# Side-chain requirements for a minibinder against a DUF411 domain-containing protein

The site considered here, on a bacterial DUF411 domain-containing protein, poses a problem of mixed chemistry. Nonpolar side chains lie beside carboxylates and exposed loop backbone, so a binder must bury hydrophobic surface while compensating polar groups for the water it displaces.

Target sequence: MLRRDALRFLTLSWLTIPFGAASAKDKTLIEVWKSPSCGCCKDWVTHLEANGFKVAVNDTGNNSVRSQAGMPQKYGSCHTGIIEGYVIEGHVPADDIRKLLALKPDAVGLSVPGMPVGAPGMDGPDYQGRQDPFDVLLIVGEEHTVFSSYHKN

Starting minibinder, 80 residues: QSEYEYRFSFQRISYVYGIPEAEIQRLFRESGGDPEAFARLMARKLRANGVSLEEIRRILRTRFPAVSSAEIERILREVQ

Structure prediction before any mutation:
Amino acid sequence: MLRRDALRFLTLSWLTIPFGAASAKDKTLIEVWKSPSCGCCKDWVTHLEANGFKVAVNDTGNNSVRSQAGMPQKYGSCHTGIIEGYVIEGHVPADDIRKLLALKPDAVGLSVPGMPVGAPGMDGPDYQGRQDPFDVLLIVGEEHTVFSSYHKN
Amino acid sequence: QSEYEYRFSFQRISYVYGIPEAEIQRLFRESGGDPEAFARLMARKLRANGVSLEEIRRILRTRFPAVSSAEIERILREVQ
């Protein structure tokens, strides 16, 4: 306690630093496993990069990491991301990843099972604007709750 | 391969509960890899960091399947 409080009192030059200077922080890293030929996985990685994440890609498939990270197979998709130890399975919107990180629940992570058309990375021109409904699931142990819903109605 | 299981689990515990990953790894080495010893060391550290007994119970049940429910309750009594 004392050492951290002393360090805080040593820097009082706040007048020269704008409030937004903290925006120079390194981007949050997400590690992604996918097959080398997965186009929708690559498009999802692009979505994350456009939304402020740094992405490290492993083109070795995702079945092993999904299983060993504790994401049940029934919630599986074509790619698996890991961020701060949370599992991000499938085409999860970047906004939901940020919500997860802010909430810090004691959970496995998030899943969008399968590849619903209209999810990020499943929304290129070949889908002609089609938007199927899907849920983002919060996974706790072997069960889930609904974290967010998209394209309902 | 169990390397993903330990790495991501320790990373998530570190992120959620504010315990440096290096500290978690140190406690694992101190336990000699014994599940009950590691569970006890982790419970003490989590408690010292202000984690509630109910949350510690959940963590031990989830992360230490080789540790019996009776041993978990004994550990919780030790750290209360």
């Amino acid at each position: 306690m004392l050492r951290r409080d002393a360090l805080r009192f040593l820097t009082l030059s706040w007048l020269t630093i704008p409030f937004g200077a903290a925006s120079a922080k390194d981007k949050t890293l997400i590690e992604v496993w996918k097959s080398p030929s997965c186009g929708c996985c690559k498009d999802w990685v692009t979505h994350l990069e456009a939304n402020g994440f740094k992405v490290a890609v492993n083109d070795t498939g995702n079945n092993s990491v999904r299983s060993q990270a504790g994401m049940p197979q029934k919630y599986g998709s074509c790619h698996t991301g890991i961020i701060e130890g949370y599992v991000i399975e499938g085409h999860v919107p970047a906004d939901d990843i940020r919500k997860l990180l802010a909430l810090k629940p004691d959970a496995v992570g998030l899943s969008v099972p399968g590849m619903p058309v209209g999810a990020p990375g499943m929304d290129g021109p070949d889908y002609q604007g089609r938007q199927d409904p899907f849920d983002v699931l919060l996974i706790v142990g072997e069960e889930h709750t609904v974290f967010s819903s998209y394209h309902k109605n | 391969q169990s390397e993903y299981e330990y790495r991501f689990s320790f990373q998530r515990i570190s992120y959620v509960y504010g315990i440096p990953e290096a500290e978690i790894q140190r406690l694992f080495r101190e336990s000699g890899g014994d599940p009950e010893a590691f569970a006890r060391l982790m419970a003490r550290k989590l408690r010292a960091n202000g984690v509630s007994l109910e949350e510690i119970r959940r963590i031990l049940r989830t992360r230490f399947p080789a540790v019996s429910s009776a041993e978990i309750e004994r550990i919780l009594r030790e750290v209360q």

All structures and outcomes described here are computed predictions, and none has been measured. In the starting complex, binder helix 1 lies across the site, while helix 4 reaches target D106. Each trial mutates the working design, meaning the best binder up to that point.

## 1. Q1Y, F8M and Q11G

Together, Q1Y, F8M and Q11G are predicted to make the design bind worse, and the start is retained. Binder Q1 originally hydrogen-bonds to the backbone of target Q68, and binder Q11 to that of target G85. Binder F8 rests against target W33, V65, A69 and I82. The variant has no reliable placement, so the loss cannot be divided among these contacts.

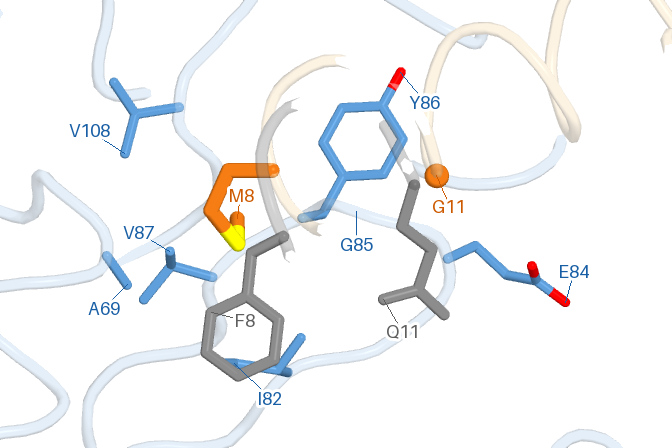
F8M and Q11G near target A69, I82 and G85, with old side chains gray, new ones orange and target residues blue. Here and below, any dashes link polar atoms that lie close in one sampled model; the description keeps to bonds found in a majority of the models.

## 2. Y4S, R12P, V16A and R58K

After Y4S, R12P, V16A and R58K, the modelled interface is far less stable, and its geometry is uncertain. Serine lacks the ring that binder Y4 sets against target W33, V65 and Q68. Proline cannot reproduce the hydrogen bonds from binder R12 to the target backbone at G85 and A107, and may also distort helix 1.

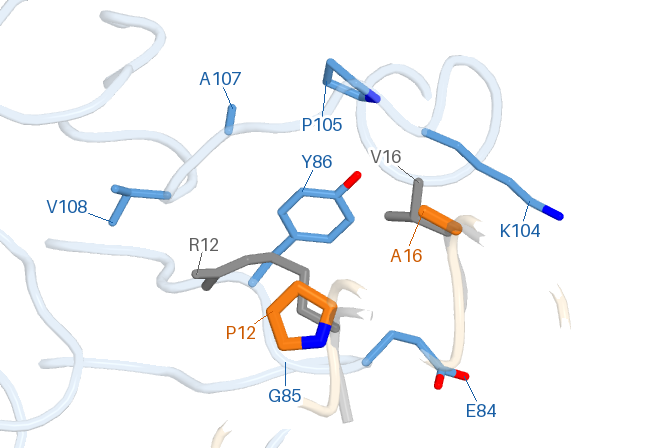
R12P and V16A, overlaid on the earlier pose, near target G85, Y86 and A107.

## 3. Y4T, E5N, Q11Y and R12L

Y4T, E5N, Q11Y and R12L carry a large predicted loss of affinity. Binder Q11 and R12 both hydrogen-bond to the backbone of target G85. No dependable complex emerges, but leucine has no side-chain donor and tyrosine has a different reach from glutamine, so both bonds are probably forfeited.

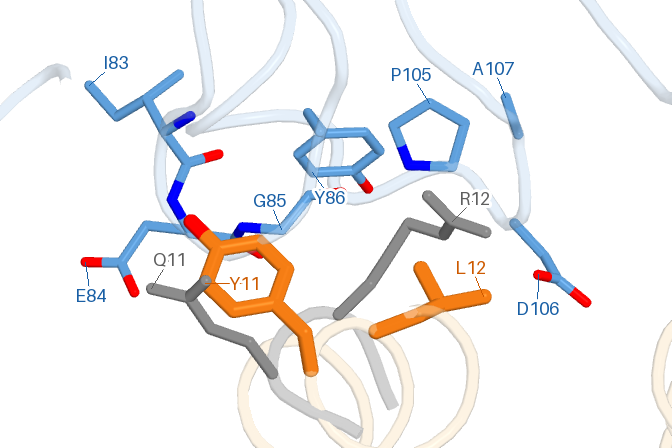
R12L and Q11Y, overlaid on the earlier pose, near target E84, G85 and Y86.

## 4. R12V and Y17Q

For R12V and Y17Q, the computed binding outlook is strongly negative. Valine is too short and nonpolar to replace binder R12 at the target backbone, while glutamine alters a position that hydrogen-bonds to target D106. The variant's orientation is unresolved, and neither mutation is isolated.

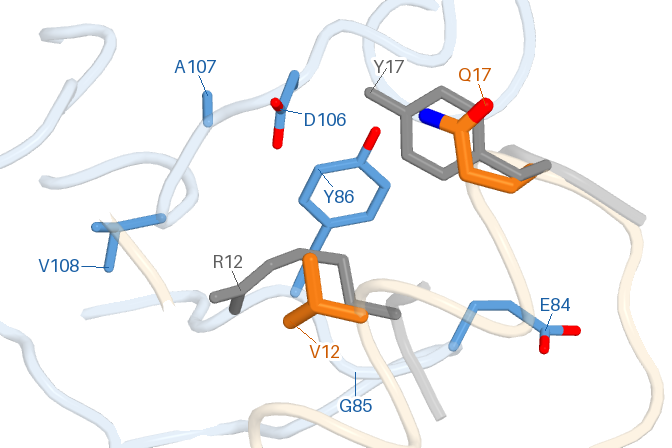
R12V and Y17Q, overlaid on the earlier pose, near target G85, Y86 and D106.

## 5. S2D, Y4F and Q11E

With S2D, Y4F and Q11E, predicted binding weakens. Binder S2 only grazes target Q68, and Y4F preserves an aromatic ring. Q11E, however, replaces a hydrogen-bond donor with a negative charge beside target E84 and G85. Repulsion is a reasonable inference, although there is no trustworthy structure to support it.

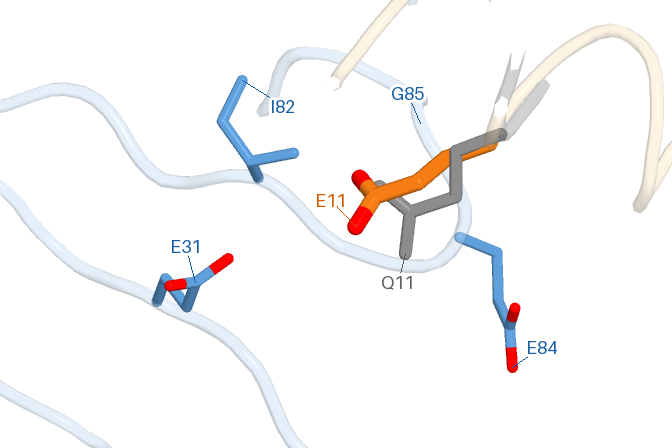
Q11E, overlaid on the earlier pose, near target E84 and G85.

## 6. E55R

The E55R variant is expected to bind more weakly than the working design. Binder E55, in helix 4, has no persistent contact with the target, and the arginine variant cannot be placed with confidence. The contacts do not explain this result.

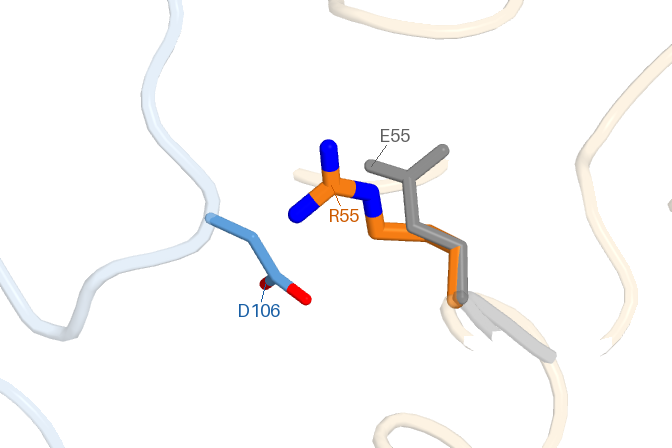
E55R, overlaid on the earlier pose, near target D106.

## 7. R7G, Q11K, Y15R and V51F

R7G, Q11K, Y15R and V51F are predicted to make binding far worse, leaving no well-defined complex. Glycine cannot maintain the salt bridge from binder R7 to target E31. Binder Y15 lies among target E84, Y86, L101 and K104 and hydrogen-bonds to the L101 backbone, a fit that flexible arginine probably cannot copy. The start remains the working design.

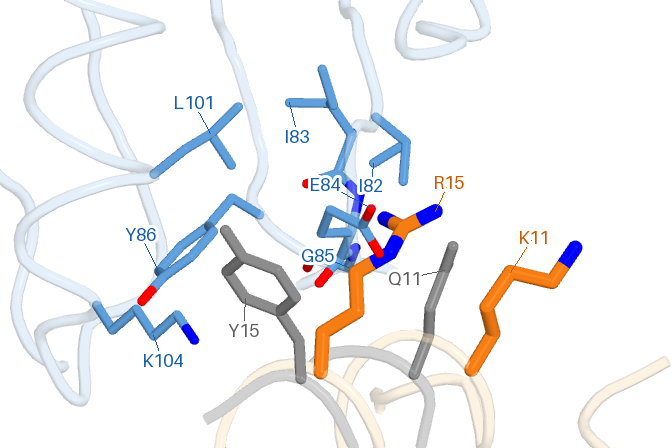
Y15R and Q11K, overlaid on the earlier pose, near target E84, Y86 and L101.

## 8. S9V, Y17Q, N49L and E55R

After S9V, Y17Q, N49L and E55R, the modelled interface is more stable, and this variant becomes the working design. Binder R55 forms a salt bridge with target D106, which binder Q17 only brushes, having lost the tyrosine's hydrogen bond. Binder V9 and L49 make no lasting contact. Elsewhere, binder V16 settles against target Y86, while binder Q1 and R7 lose their bonds to target Q68 and E31, respectively.

The new charge pair is chemically sensible, but E55R alone is unfavorable in trial 6, so any benefit appears to depend on the accompanying mutations.

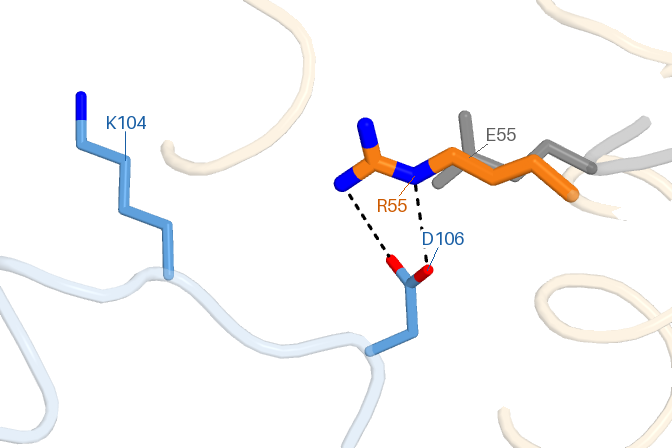
E55R near target K104 and D106.

## 9. F8I and Q11H

F8I and Q11H bring a large drop in computed affinity, with no settled binding mode. Branched isoleucine probably covers target V65, A69 and I82 less fully than phenylalanine. Histidine can donate a hydrogen bond, but may not reach the backbone of target G85 as glutamine does.

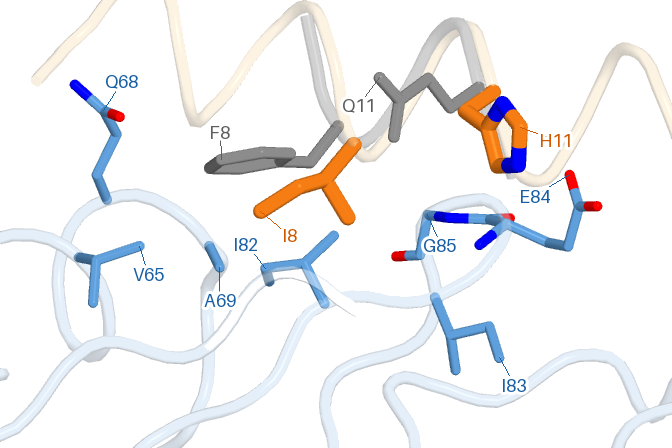
F8I and Q11H, overlaid on the earlier pose, near target A69, I82 and G85.

## 10. F8L, Q11G, R12E and R63W

For F8L, Q11G, R12E and R63W, the predicted outlook for binding is much poorer. Binder R63 is peripheral, but helix 1 gives up an aromatic ring and the side chains bonded to the target backbone at A69 and G85. The new arrangement is uncertain, though glutamate would be a poor partner for backbone carbonyls.

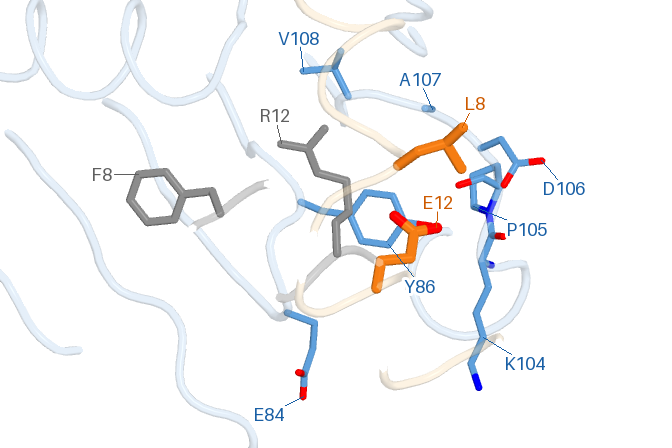
R12E and F8L, overlaid on the earlier pose, near target E84, Y86 and A107.

## 11. R7L and F8E

With R7L and F8E, modelled binding weakens sharply, and the binder finds no reliable position. Leucine cannot make the hydrogen bond that binder R7 now offers target Q68. Glutamate would face the nonpolar target residues V65, A69 and I82, where burying a charge is likely to be costly.

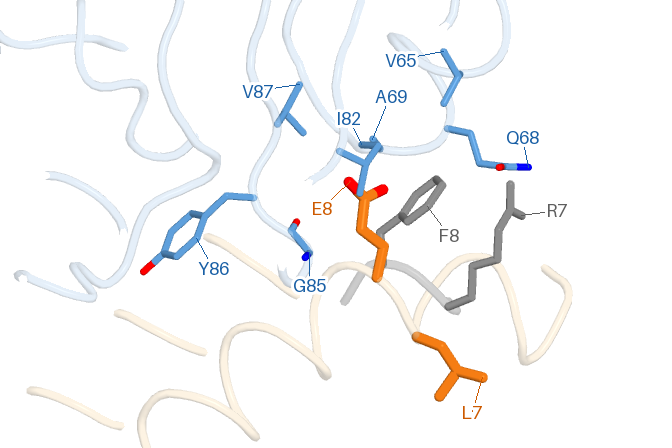
F8E and R7L, overlaid on the earlier pose, near target V65, Q68, A69 and I82.

## 12. E5W, R55N and R58K

The variant bearing E5W, R55N and R58K is expected to bind more weakly than the working design. Both salt bridges to target D106 disappear: binder N55 makes no stable contact, and K58, although still positive, scarcely reaches it. Binder W5, like the glutamate before it, only skims target Q68. New contacts from binder S2 and Y4 to target Q68 and W33, respectively, apparently do not compensate.

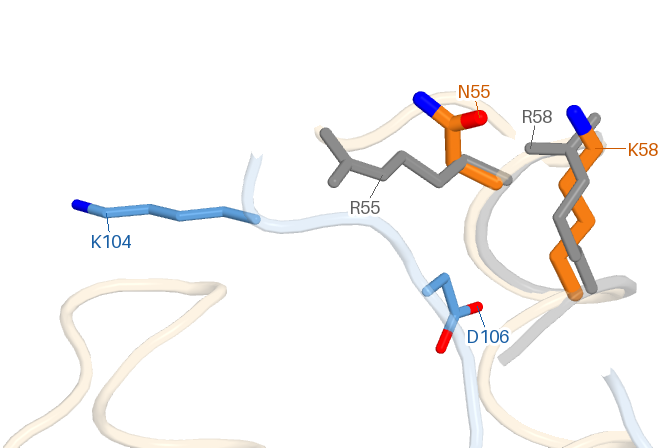
R55N and R58K near target K104 and D106.

## 13. Q11K, Y15R, R55E and I72V

Q11K, Y15R, R55E and I72V are predicted to make the design bind far worse, with no clear docking geometry. The first two repeat mutations from trial 7, disturbing the partners of target G85 and L101. R55E additionally turns a salt bridge with target D106 into a potential repulsion. Binder I72 has no regular interface contact.

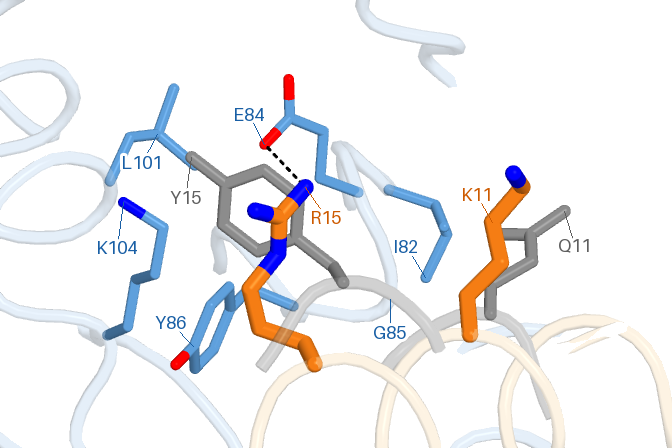
Y15R and Q11K near target G85, Y86 and L101.

## 14. Q11Y, Y15A and R55G

Q11Y, Y15A and R55G incur a large predicted affinity loss. Alanine removes the ring lying against target Y86 and L101, glycine removes a salt bridge to target D106, and tyrosine replaces the amide bonded to target G85. Without a credible pose, these costs cannot be separated.

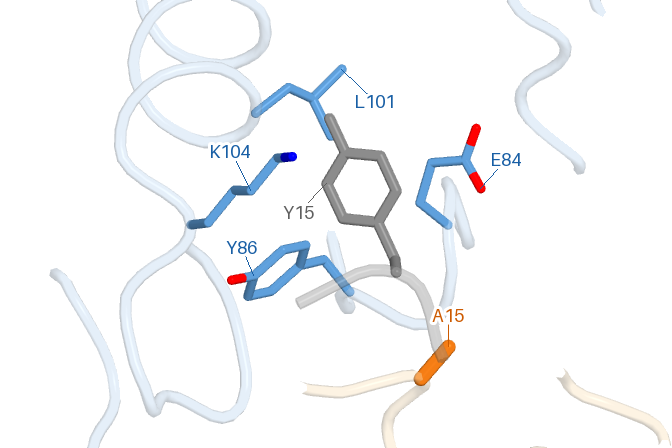
Y15A, overlaid on the earlier pose, near target E84, Y86, L101 and K104.

## 15. F8K, Y15L, R58M and R63I

For F8K, Y15L, R58M and R63I, the computed binding outlook is strongly unfavorable, and the complex is poorly defined. Lysine would bring charge into the target's nonpolar patch. Leucine lacks the hydroxyl that bonds to target L101, and methionine cannot form a salt bridge with target D106. The trial 8 design stands.

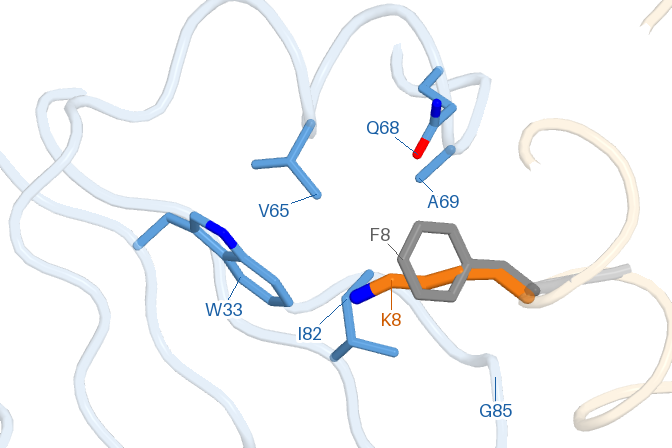
F8K, overlaid on the earlier pose, near target W33, V65, A69 and I82.

## 16. Q25R

With Q25R, predicted binding improves, and the mutation is carried forward. Neither side chain at this helix 2 position consistently touches the target. Elsewhere, binder R12 gains packing against target V108, while binder R58 loses its salt bridge to target D106. The effect seems indirect, and these contacts do not clearly account for it.

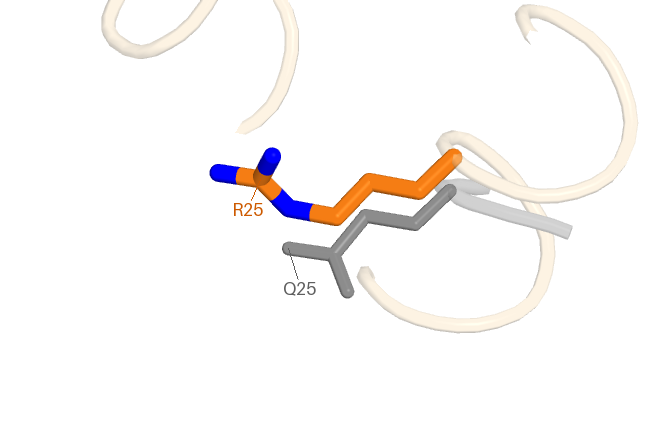
Q25R, with no target residue close enough to be drawn.

## 17. Q17R, I59R and R63N

The variant with Q17R, I59R and R63N is expected to bind more strongly than the working design, and replaces it. Binder position 17, by now hydrogen-bonded to target D106, forms a salt bridge there instead. Binder R59 preserves the isoleucine's packing on that aspartate and adds another salt bridge, while N63 gives up the arginine's marginal contacts.

Binder R55 no longer packs against target D106, and binder T62 exchanges target V140 for packing on V108 and a hydrogen bond to the G141 backbone. Better charge complementarity is a plausible cause, though no mutation is isolated.

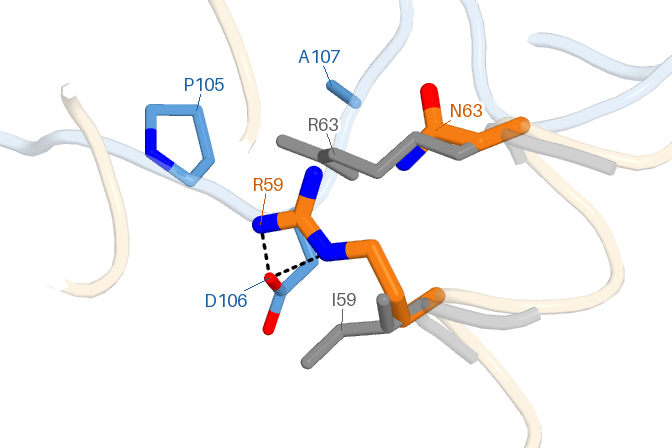
I59R and R63N near target P105, D106 and A107.

## 18. R17Q and P65Q

R17Q and P65Q are predicted to make the design bind better, and both are kept. In a binder loop, P65 only grazes target E142, whereas Q65 rests on target G70 and hydrogen-bonds to the target backbone at G70 and G141. These bonds may outweigh the salt bridge to target D106 that binder position 17 surrenders.

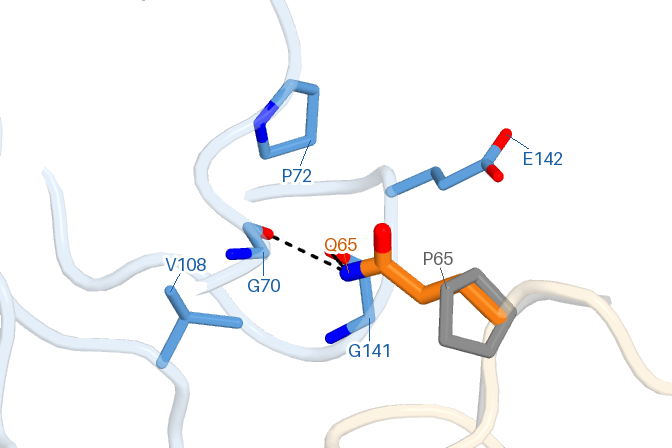
P65Q near target G70, G141 and E142.

## 19. F8V

After F8V, the modelled interface is far less stable, and the mutation is rejected. Valine still touches target A69 and I82 and adds G85, but no longer reaches W33 or V65. Binder E5 and R7 also lose contacts with target Q68, and binder Q11 with target E84. This isolated change suggests that the phenyl ring both spans the patch and seats helix 1.

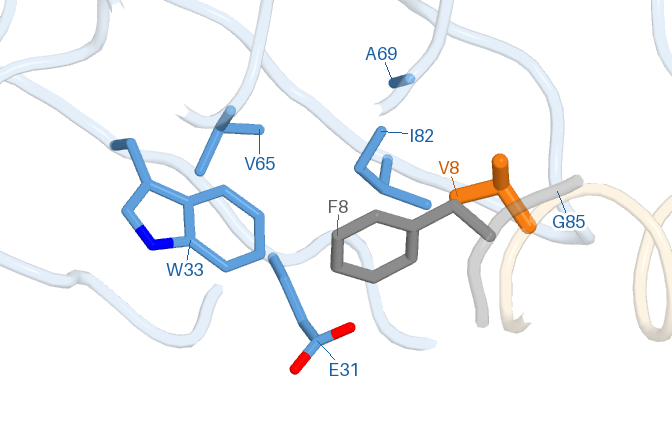
F8V near target W33, V65, A69 and I82.

## The resulting design and the preferences of the site

The best design is that of trial 18, which has a confidently modelled interface and is predicted to bind far better than the start. It carries S9V, Y17Q, Q25R, N49L, E55R, I59R, R63N and P65Q.

Final sequence: QSEYEYRFVFQRISYVQGIPEAEIRRLFRESGGDPEAFARLMARKLRALGVSLERIRRRLRTNFQAVSSAEIERILREVQ

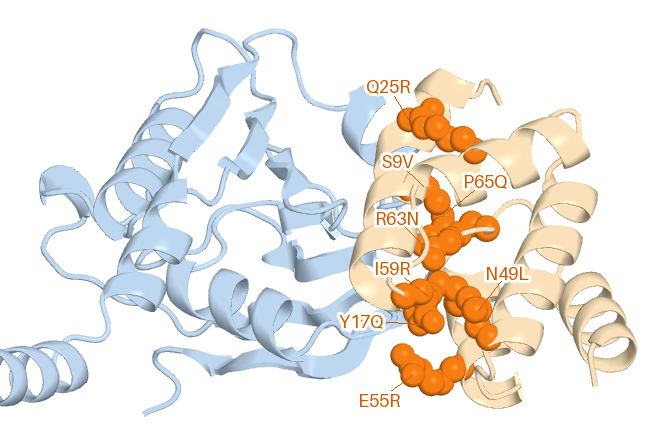
The final complex, with the target pale blue, the binder pale orange and side chains that differ from the start as orange spheres.

In binder helix 1, the predictions favor phenylalanine at position 8, covering target W33, V65, A69 and I82. They also favor glutamine at 11 and arginine at 12 as donors to the backbone around target G85, and tyrosine at 15 to pack against target Y86 and bond to target L101. Of these positions, only 8 is tested alone.

Beyond that helix, the preferred binder surrounds target D106 with arginines at 55, 58 and 59, although the value of R55 depends on context. Binder T62 and Q65 supply neutral polar groups to the target's loop backbone. The predictions argue against smaller or charged residues at binder position 8, acids at 11 or 12, loss of the ring at 15, and stripping away the helix 4 arginines that pack or pair with target D106.